Shaping a nanobody against arsenate reductase

The target is a bacterial arsenate reductase, a glutaredoxin-dependent enzyme that converts arsenate to arsenite. The site spans helices, loops and a little strand, with acidic and basic side chains set among hydrophobic ones.

The target sequence is: MTRIVLYHNPRCSKSRRALELLREGGYDIQVREYLKEPLSQGELEILIQKLGIVPNKLIRTTEVIFKKLEIGNVQDLSKERCVELLVEHPELLERPILETEEKACVGRPPELILDILG

The binder is a nanobody, which starts as: EVQLQASGGGLVQAGGSLRLSCAASGSKNRKLIMAWYRQSPGKERELVAKSFKRYRHLADSVKGRFTISNDAAKNTVDLQMNSLKPEDTAVYYCNALDVTGGYYYEDNKEVWGQGTQVTVSS

Backbone model:
Amino acid sequence: MTRIVLYHNPRCSKSRRALELLREGGYDIQVREYLKEPLSQGELEILIQKLGIVPNKLIRTTEVIFKKLEIGNVQDLSKERCVELLVEHPELLERPILETEEKACVGRPPELILDILG
Amino acid sequence: EVQLQASGGGLVQAGGSLRLSCAASGSKNRKLIMAWYRQSPGKERELVAKSFKRYRHLADSVKGRFTISNDAAKNTVDLQMNSLKPEDTAVYYCNALDVTGGYYYEDNKEVWGQGTQVTVSS
């Protein structure tokens, strides 16, 4: 029941909107500020499996650190390399992400998180 | 090929009511975030109300006066406008954001209906 987690960045408007939406809907959620409590490799691998997306979609290419790393085409990154980058540089993680026991989704637009709540 | 048809606009006295309706055609098996926007001359288009699943949102300027409802089976959304004021005068637009593909694949597709005029006389 309380296994609904929102991976949240308070400085991101879409992340704040997702949180408001969940609270307005009366959902009992755990808020994970992933910049303060980064995801481990194991947590990321489980999350990616639940998300069912190509892992490079989780990397924010607009971040300063992404440009400094000079990675080039993010689409060429292996799953393993994507996970490694997200462990080393949590700020690269796309947000918000809602995770339930069975599913996860990226809340862009924020309303998408409602699709996996039932 | 989602297409939106808005209806229900018109002229009404201040304090009156109108009901706008938006029907989505070509929406079979689509997941649509439905919304109403409005635009007064010389102003930017503004969000009035939004609906997805059981989620409802109303702009602060219309809370307590407007309500939004939807029929997910028909992919329709209605805007009930009560206690209308002259400042509610605008062209009202129905909007759908097709999120069937989710985040994973492509930018979600946005569709606009033709506007319907609402005029509130004092």
């Amino acid at each position: 029941m309380t296994r609904i987690v929102l991976y949240h960045n308070p400085r991101c408007s879409k992340s704040r909107r997702a949180l408001e939406l969940l609270r307005e809907g009366g959902y009992d959620i755990q808020v994970r500020e992933y910049l303060k409590e980064p995801l481990s490799q194991g947590e990321l691998e489980i999350l990616i499996q639940k998300l069912g997306i190509v892992p490079n979609k989780l990397i924010r290419t607009t971040e300063v650190i992404f440009k400094k790393l000079e990675i080039g085409n993010v689409q060429d990154l292996s799953k393993e390399r994507c996970v490694e980058l997200l462990v080393e540089h949590p700020e690269l993680l796309e947000r918000p992400i809602l995770e339930t026991e069975e599913k996860a989704c990226v809340g862009r637009p924020p309303e998408l998180i409602l699709d996996i709540l039932g | 090929e989602v297409q939106l048809q808005a209806s229900g606009g018109g002229l009404v006295q201040a304090g009156g009511s109108l009901r706008l309706s938006c029907a989505a055609s070509g929406s079979k098996n689509r997941k649509l975030i439905m919304a109403w926007y409005r635009q007064s001359p010389g102003k930017e288009r503004e969000l009035v109300a939004k609906s997805f699943k059981r989620y409802r949102h109303l702009a602060d300027s219309v809370k307590g006066r407007f309500t939004i409802s939807n029929d997910a089976a028909k992919n329709t959304v209605d805007l009930q406008m009560n206690s209308l004021k002259p400042e509610d005068t605008a062209v009202y637009y129905c909007n759908a954001l097709d999120v069937t593909g989710g985040y994973y694949y492509e930018d979600n597709k946005e569709v606009w209906g033709q506007g319907t005029q609402v005029t509130v006389s004092s």

All structures and outcomes here are computed rather than measured, so each ranking is a prediction drawn from a modeled interface. Numbering runs sequentially along each chain and follows no antibody scheme. Each trial mutates the best design so far, called the template, and is compared with it.

At the start, all three binding loops reach the target. CDR1 and CDR2 gather around the target helix carrying E111, L114 and D115, while CDR3 stretches from target P109 and L112 across to I53, K57 and E94.

What does Y103F do in CDR3? It ranks about level with the template and is not kept. The tyrosine hydrogen-bonds to target E94 and the backbone of K57. Phenylalanine gives up those bonds but still lies against target E94, V106 and R108, and packs against K57 as well, suggesting that the ring does much of the work.

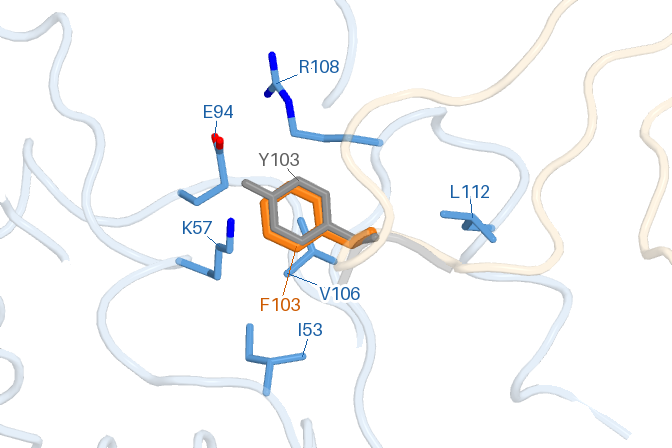
Y103F is shown near target K57, E94, V106 and R108, with the old side chain gray, the new one orange and target residues blue. Dashes in these pictures mark polar contacts in a single prediction; the text goes by what most predictions agree on, which may be fewer bonds.

How does Y55R fare in CDR2? It ranks lower. The tyrosine rests on target L21 and L114 and hydrogen-bonds to R17, whereas the arginine cannot be placed reliably. A positive charge is probably a poor match for leucines with another arginine nearby.

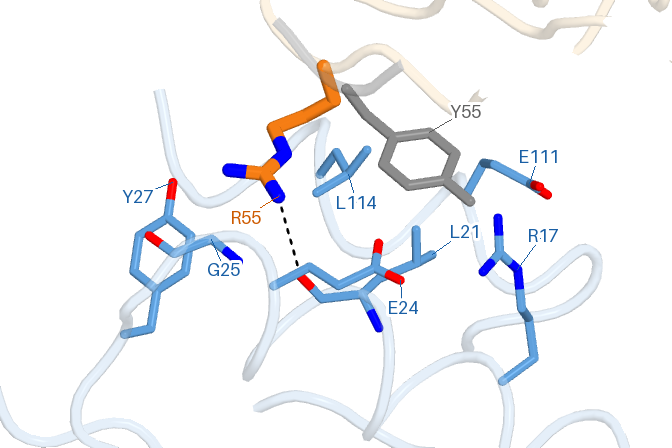
Y55R is shown with target R17, L21, E24 and L114.

What if F52L and K53E are made together in CDR2? The pair ranks far lower. In the template, F52 covers target E111 and L114 and K53 forms a salt bridge with target D115, but neither replacement has a dependable modeled position. Glutamate may repel D115, though its effect cannot be separated from the loss of the ring.

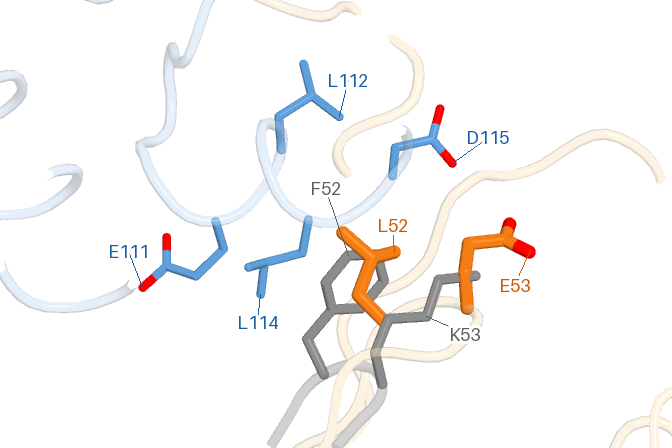
F52L and K53E appear beside target E111, L114 and D115.

And F52Y alone? This ranks higher and becomes the template. The ring stays against target E111 and L114, and now also touches D115 and hydrogen-bonds to it. The added hydroxyl seems to supply a polar contact without sacrificing the ring's packing. Nearby, binder I33 gains contact with target P109 and binder K53 with target L114, while binder K31 stops packing against D115.

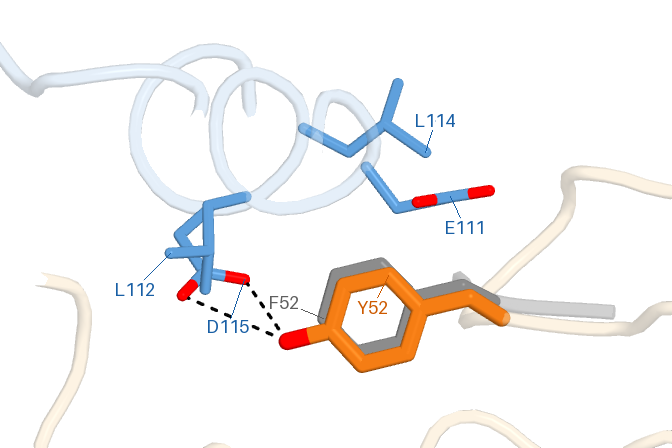
F52Y is drawn with target E111, L114 and D115.

What comes of combining Y52R and Y55N? The design ranks far lower. Both CDR2 rings that lie on target L114 are gone, along with the hydroxyls that serve target D115 and R17. The placement of the new side chains is uncertain, and this trial cannot divide the blame.

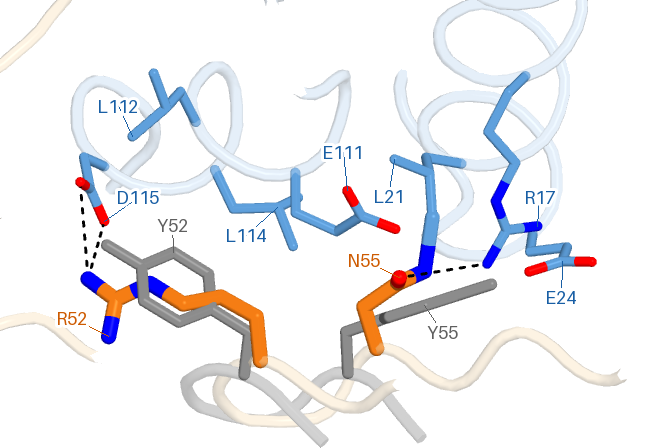
Y52R and Y55N are shown with target R17, L21, L114 and D115.

How about G102E in CDR3? It ranks lower. Glycine only grazes target L112, while glutamate makes a salt bridge with target K57. However, binder Y103 loses its hydrogen bond to target E94 and its packing against R108, and binder Y52 stops packing against target D115. The new charge pair apparently fails to repay the disturbance.

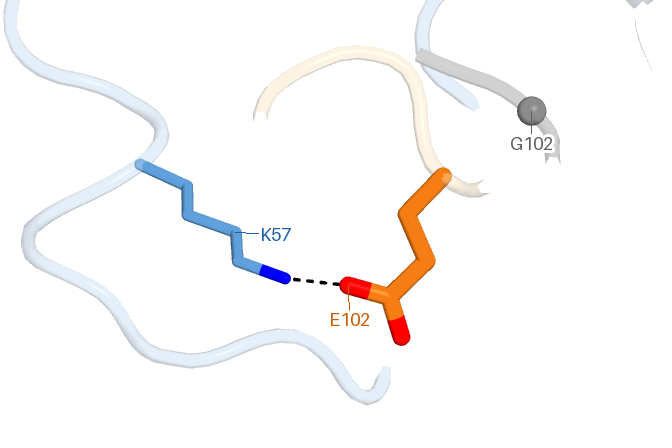
G102E is shown near target K57, with the old binder laid onto the new pose.

What happens with I33Y in CDR1? A far lower ranking follows. Isoleucine fits against target P109 and E111, and the model offers no trustworthy position for tyrosine. The ring may be too large for this spot.

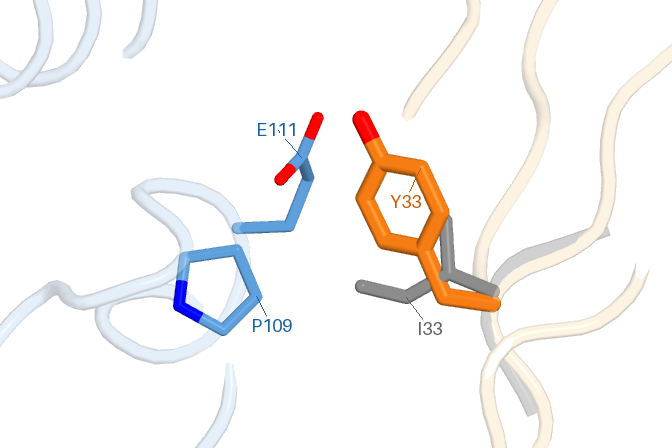
I33Y is shown near target P109 and E111, with the variant laid onto the earlier design's pose.

Where does Y52R land by itself? It ranks far lower than the template. Arginine forms a salt bridge with target D115 but gives up the tyrosine's contacts with E111 and L114. Binder I33 also loses target P109, and binder K53 loses L114. Broad aromatic packing appears to be worth more here than a complementary charge.

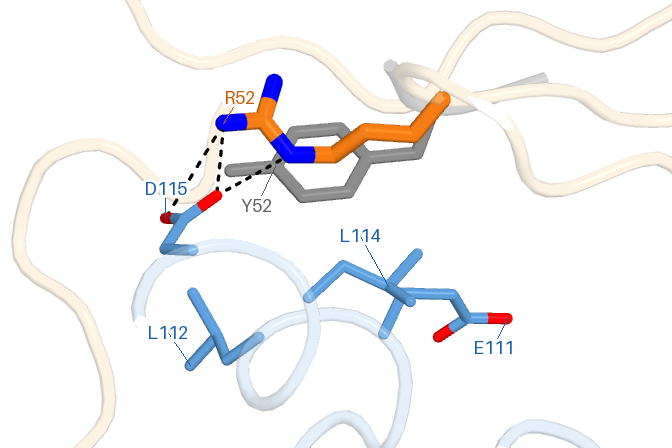
Y52R appears with target E111, L114 and D115.

What does L97P do in CDR3? It ranks far lower. Leucine only brushes target P109, so that contact hardly explains the size of the drop. Proline, which has no reliable placement here, restricts the backbone and might distort the base of the loop.

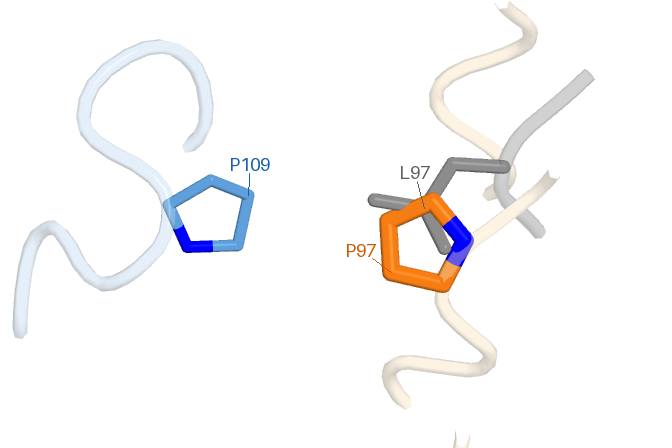
L97P is drawn beside target P109.

How does Y103R compare with the template? It comes out lower. Arginine hydrogen-bonds to the backbone of target G52, abandoning the tyrosine's bonds to K57 and E94 and its packing across E94, V106 and R108. Binder Y105 picks up target E94 and binder Y55 reaches E111, but these gains seem not to replace the ring.

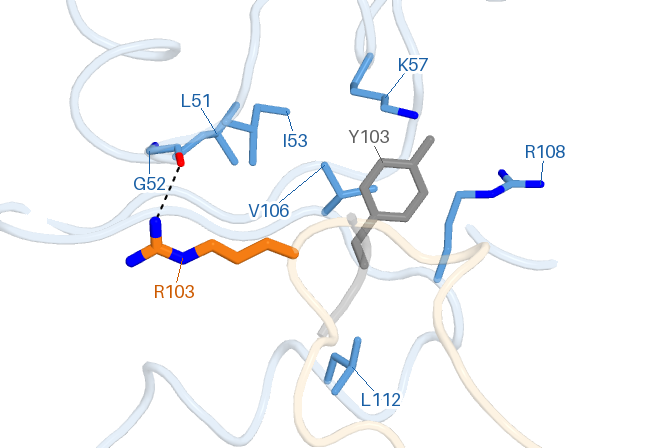
Y103R is shown with target G52, K57, V106 and R108.

What about I33W? This mutation ranks far lower. Tryptophan finds no clear position where isoleucine meets target P109 and E111, which, as with tyrosine, suggests limited room.

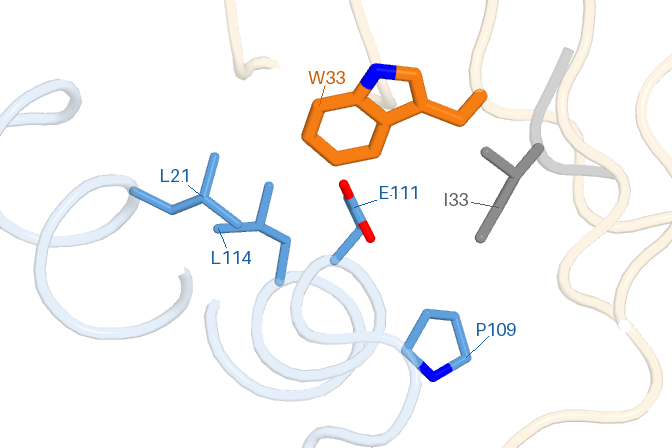
I33W appears with target L21, P109, E111 and L114.

What do Y104Q and N108Q do together in CDR3? They rank higher, and both enter the template. Binder position 104 trades packing against target I53 for a light touch on K57. Binder N108 only skims target P109, whereas the longer Q108 hydrogen-bonds to the backbone of target R108. Binder Y55 also gains contact with target E111, and binder Y103 stops packing against E94. The extra reach may help, but neither mutation is tested alone.

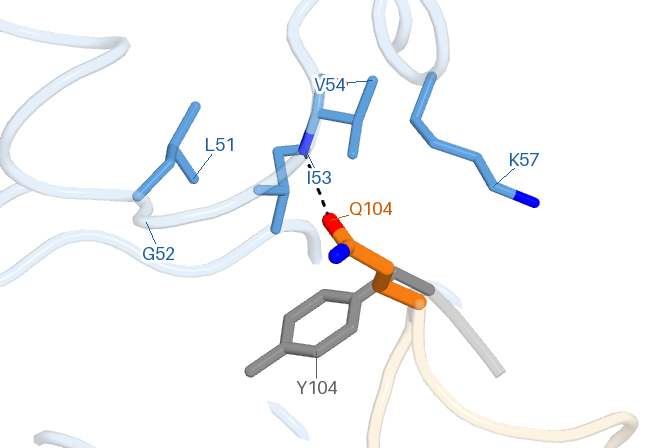
Y104Q is shown with target I53 and K57.

How does Y103F fare on this template? It ranks higher and is carried forward. Phenylalanine keeps the packing against target I53, V106 and R108 and adds packing against K57, while the hydrogen bonds to E94 and the K57 backbone disappear. The same mutation is neutral in the starting design, so its value seems to depend on the intervening changes. The contacts do not settle why.

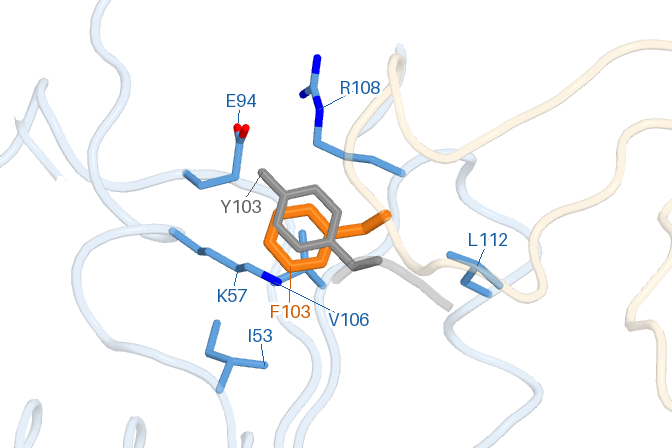
Y103F is drawn among target I53, K57, E94, V106 and R108.

What is the effect of L97I? The variant ranks lower. Leucine now rests on target P109, but isoleucine holds no lasting contact with the target. Other contacts shuffle: binder Y55, for example, gains a hydrogen bond to target E24 and loses E111. Branching closer to the backbone may leave isoleucine the wrong shape to reach P109.

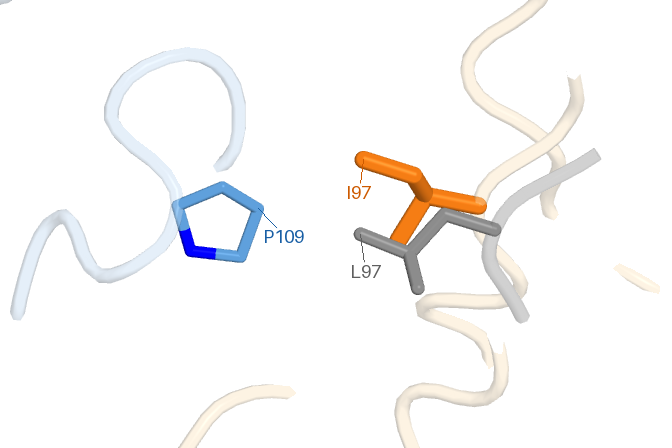
L97I is shown next to target P109.

What if I33R is paired with G102Q? Together they rank far lower. R33 makes a salt bridge with target E111 but loses isoleucine's contact with P109, and Q102 hydrogen-bonds to target D115 where glycine only grazes L112. Although binder Y52 gains target L112, binder K50, Y52 and K53 lose packing against target E111, L114 and D115, respectively. The new polar contacts may come at CDR2's expense, though neither mutation can be singled out.

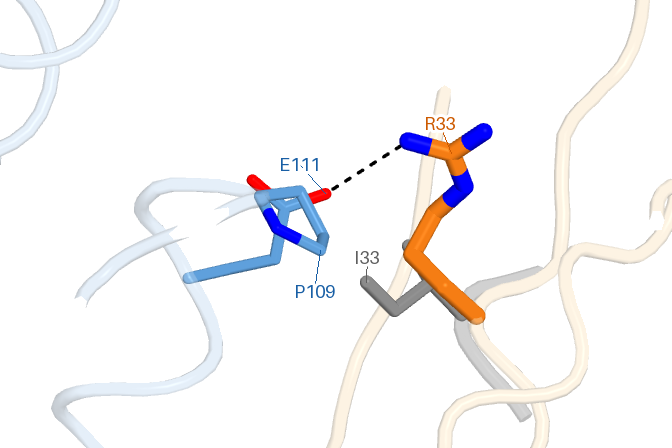
I33R appears beside target P109 and E111.

What does the reversal Y52F do? It ranks lower. The ring still covers target E111 and L114, but its packing and hydrogen bond with D115 are gone. Binder K31 regains packing against D115, while binder I33 loses target E111 and binder K53 loses L114. This supports the idea that the hydroxyl is useful here.

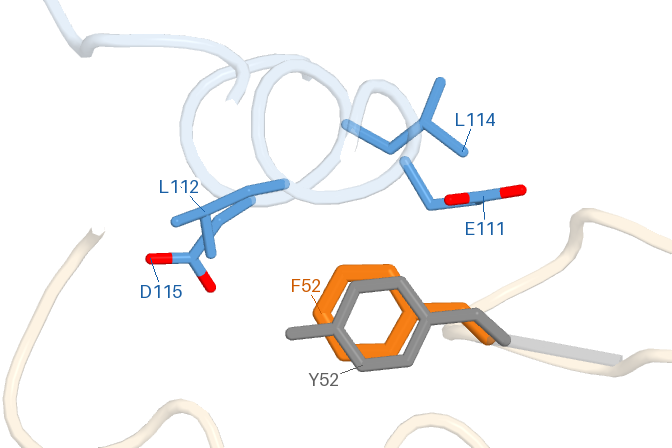
Y52F is drawn with target E111, L114 and D115.

And I33W, with the revised CDR3 in place? Again it ranks far lower. Isoleucine's fit against target P109 and E111 gives way to a tryptophan of uncertain position, so the CDR3 changes do not appear to make room for it.

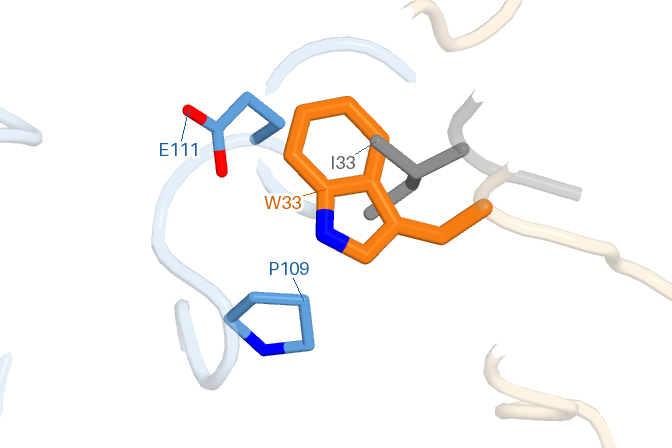
I33W is shown with target P109 and E111.

The best design overall carries F52Y, Y103F, Y104Q and N108Q. It ranks far higher than the start, and its interface is predicted with confidence.

Its sequence is: EVQLQASGGGLVQAGGSLRLSCAASGSKNRKLIMAWYRQSPGKERELVAKSYKRYRHLADSVKGRFTISNDAAKNTVDLQMNSLKPEDTAVYYCNALDVTGGFQYEDQKEVWGQGTQVTVSS

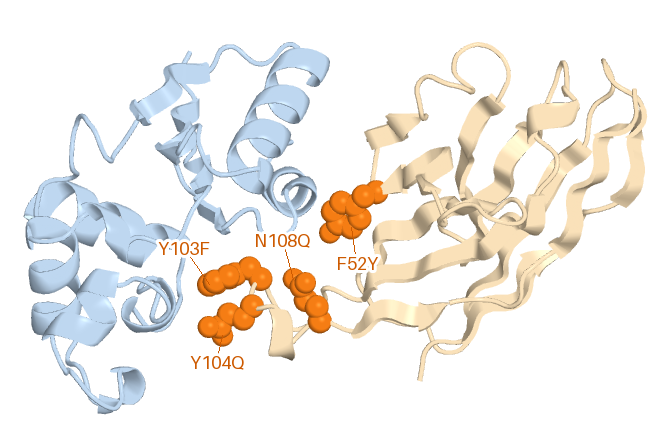
The final complex is shown with the target pale blue, the binder pale orange and the side chains that differ from the start as orange spheres.

Against this target, the predictions favor aromatic rings supported by lysines around the acidic helix. Binder position 52 does best as tyrosine, covering target E111 and L114 while hydrogen-bonding to D115, and binder Y55 extends the packing to target L21. Binder K50 pairs with target E111, and binder K31 and K53 with D115, although none of these lysines is tested alone. Around target P109, the favored binder residues are aliphatic: isoleucine at 33 and leucine at 97, alongside the untested V99.

Further along CDR3, the predictions favor phenylalanine at 103, spanning target I53, K57, V106 and R108, in company with glutamines at 104 and 108. They argue against large rings at 33, proline or isoleucine at 97, glutamate at 102, and arginine in place of the rings at 52, 55 or 103. Above all, they discourage adding a salt bridge at the cost of existing packing.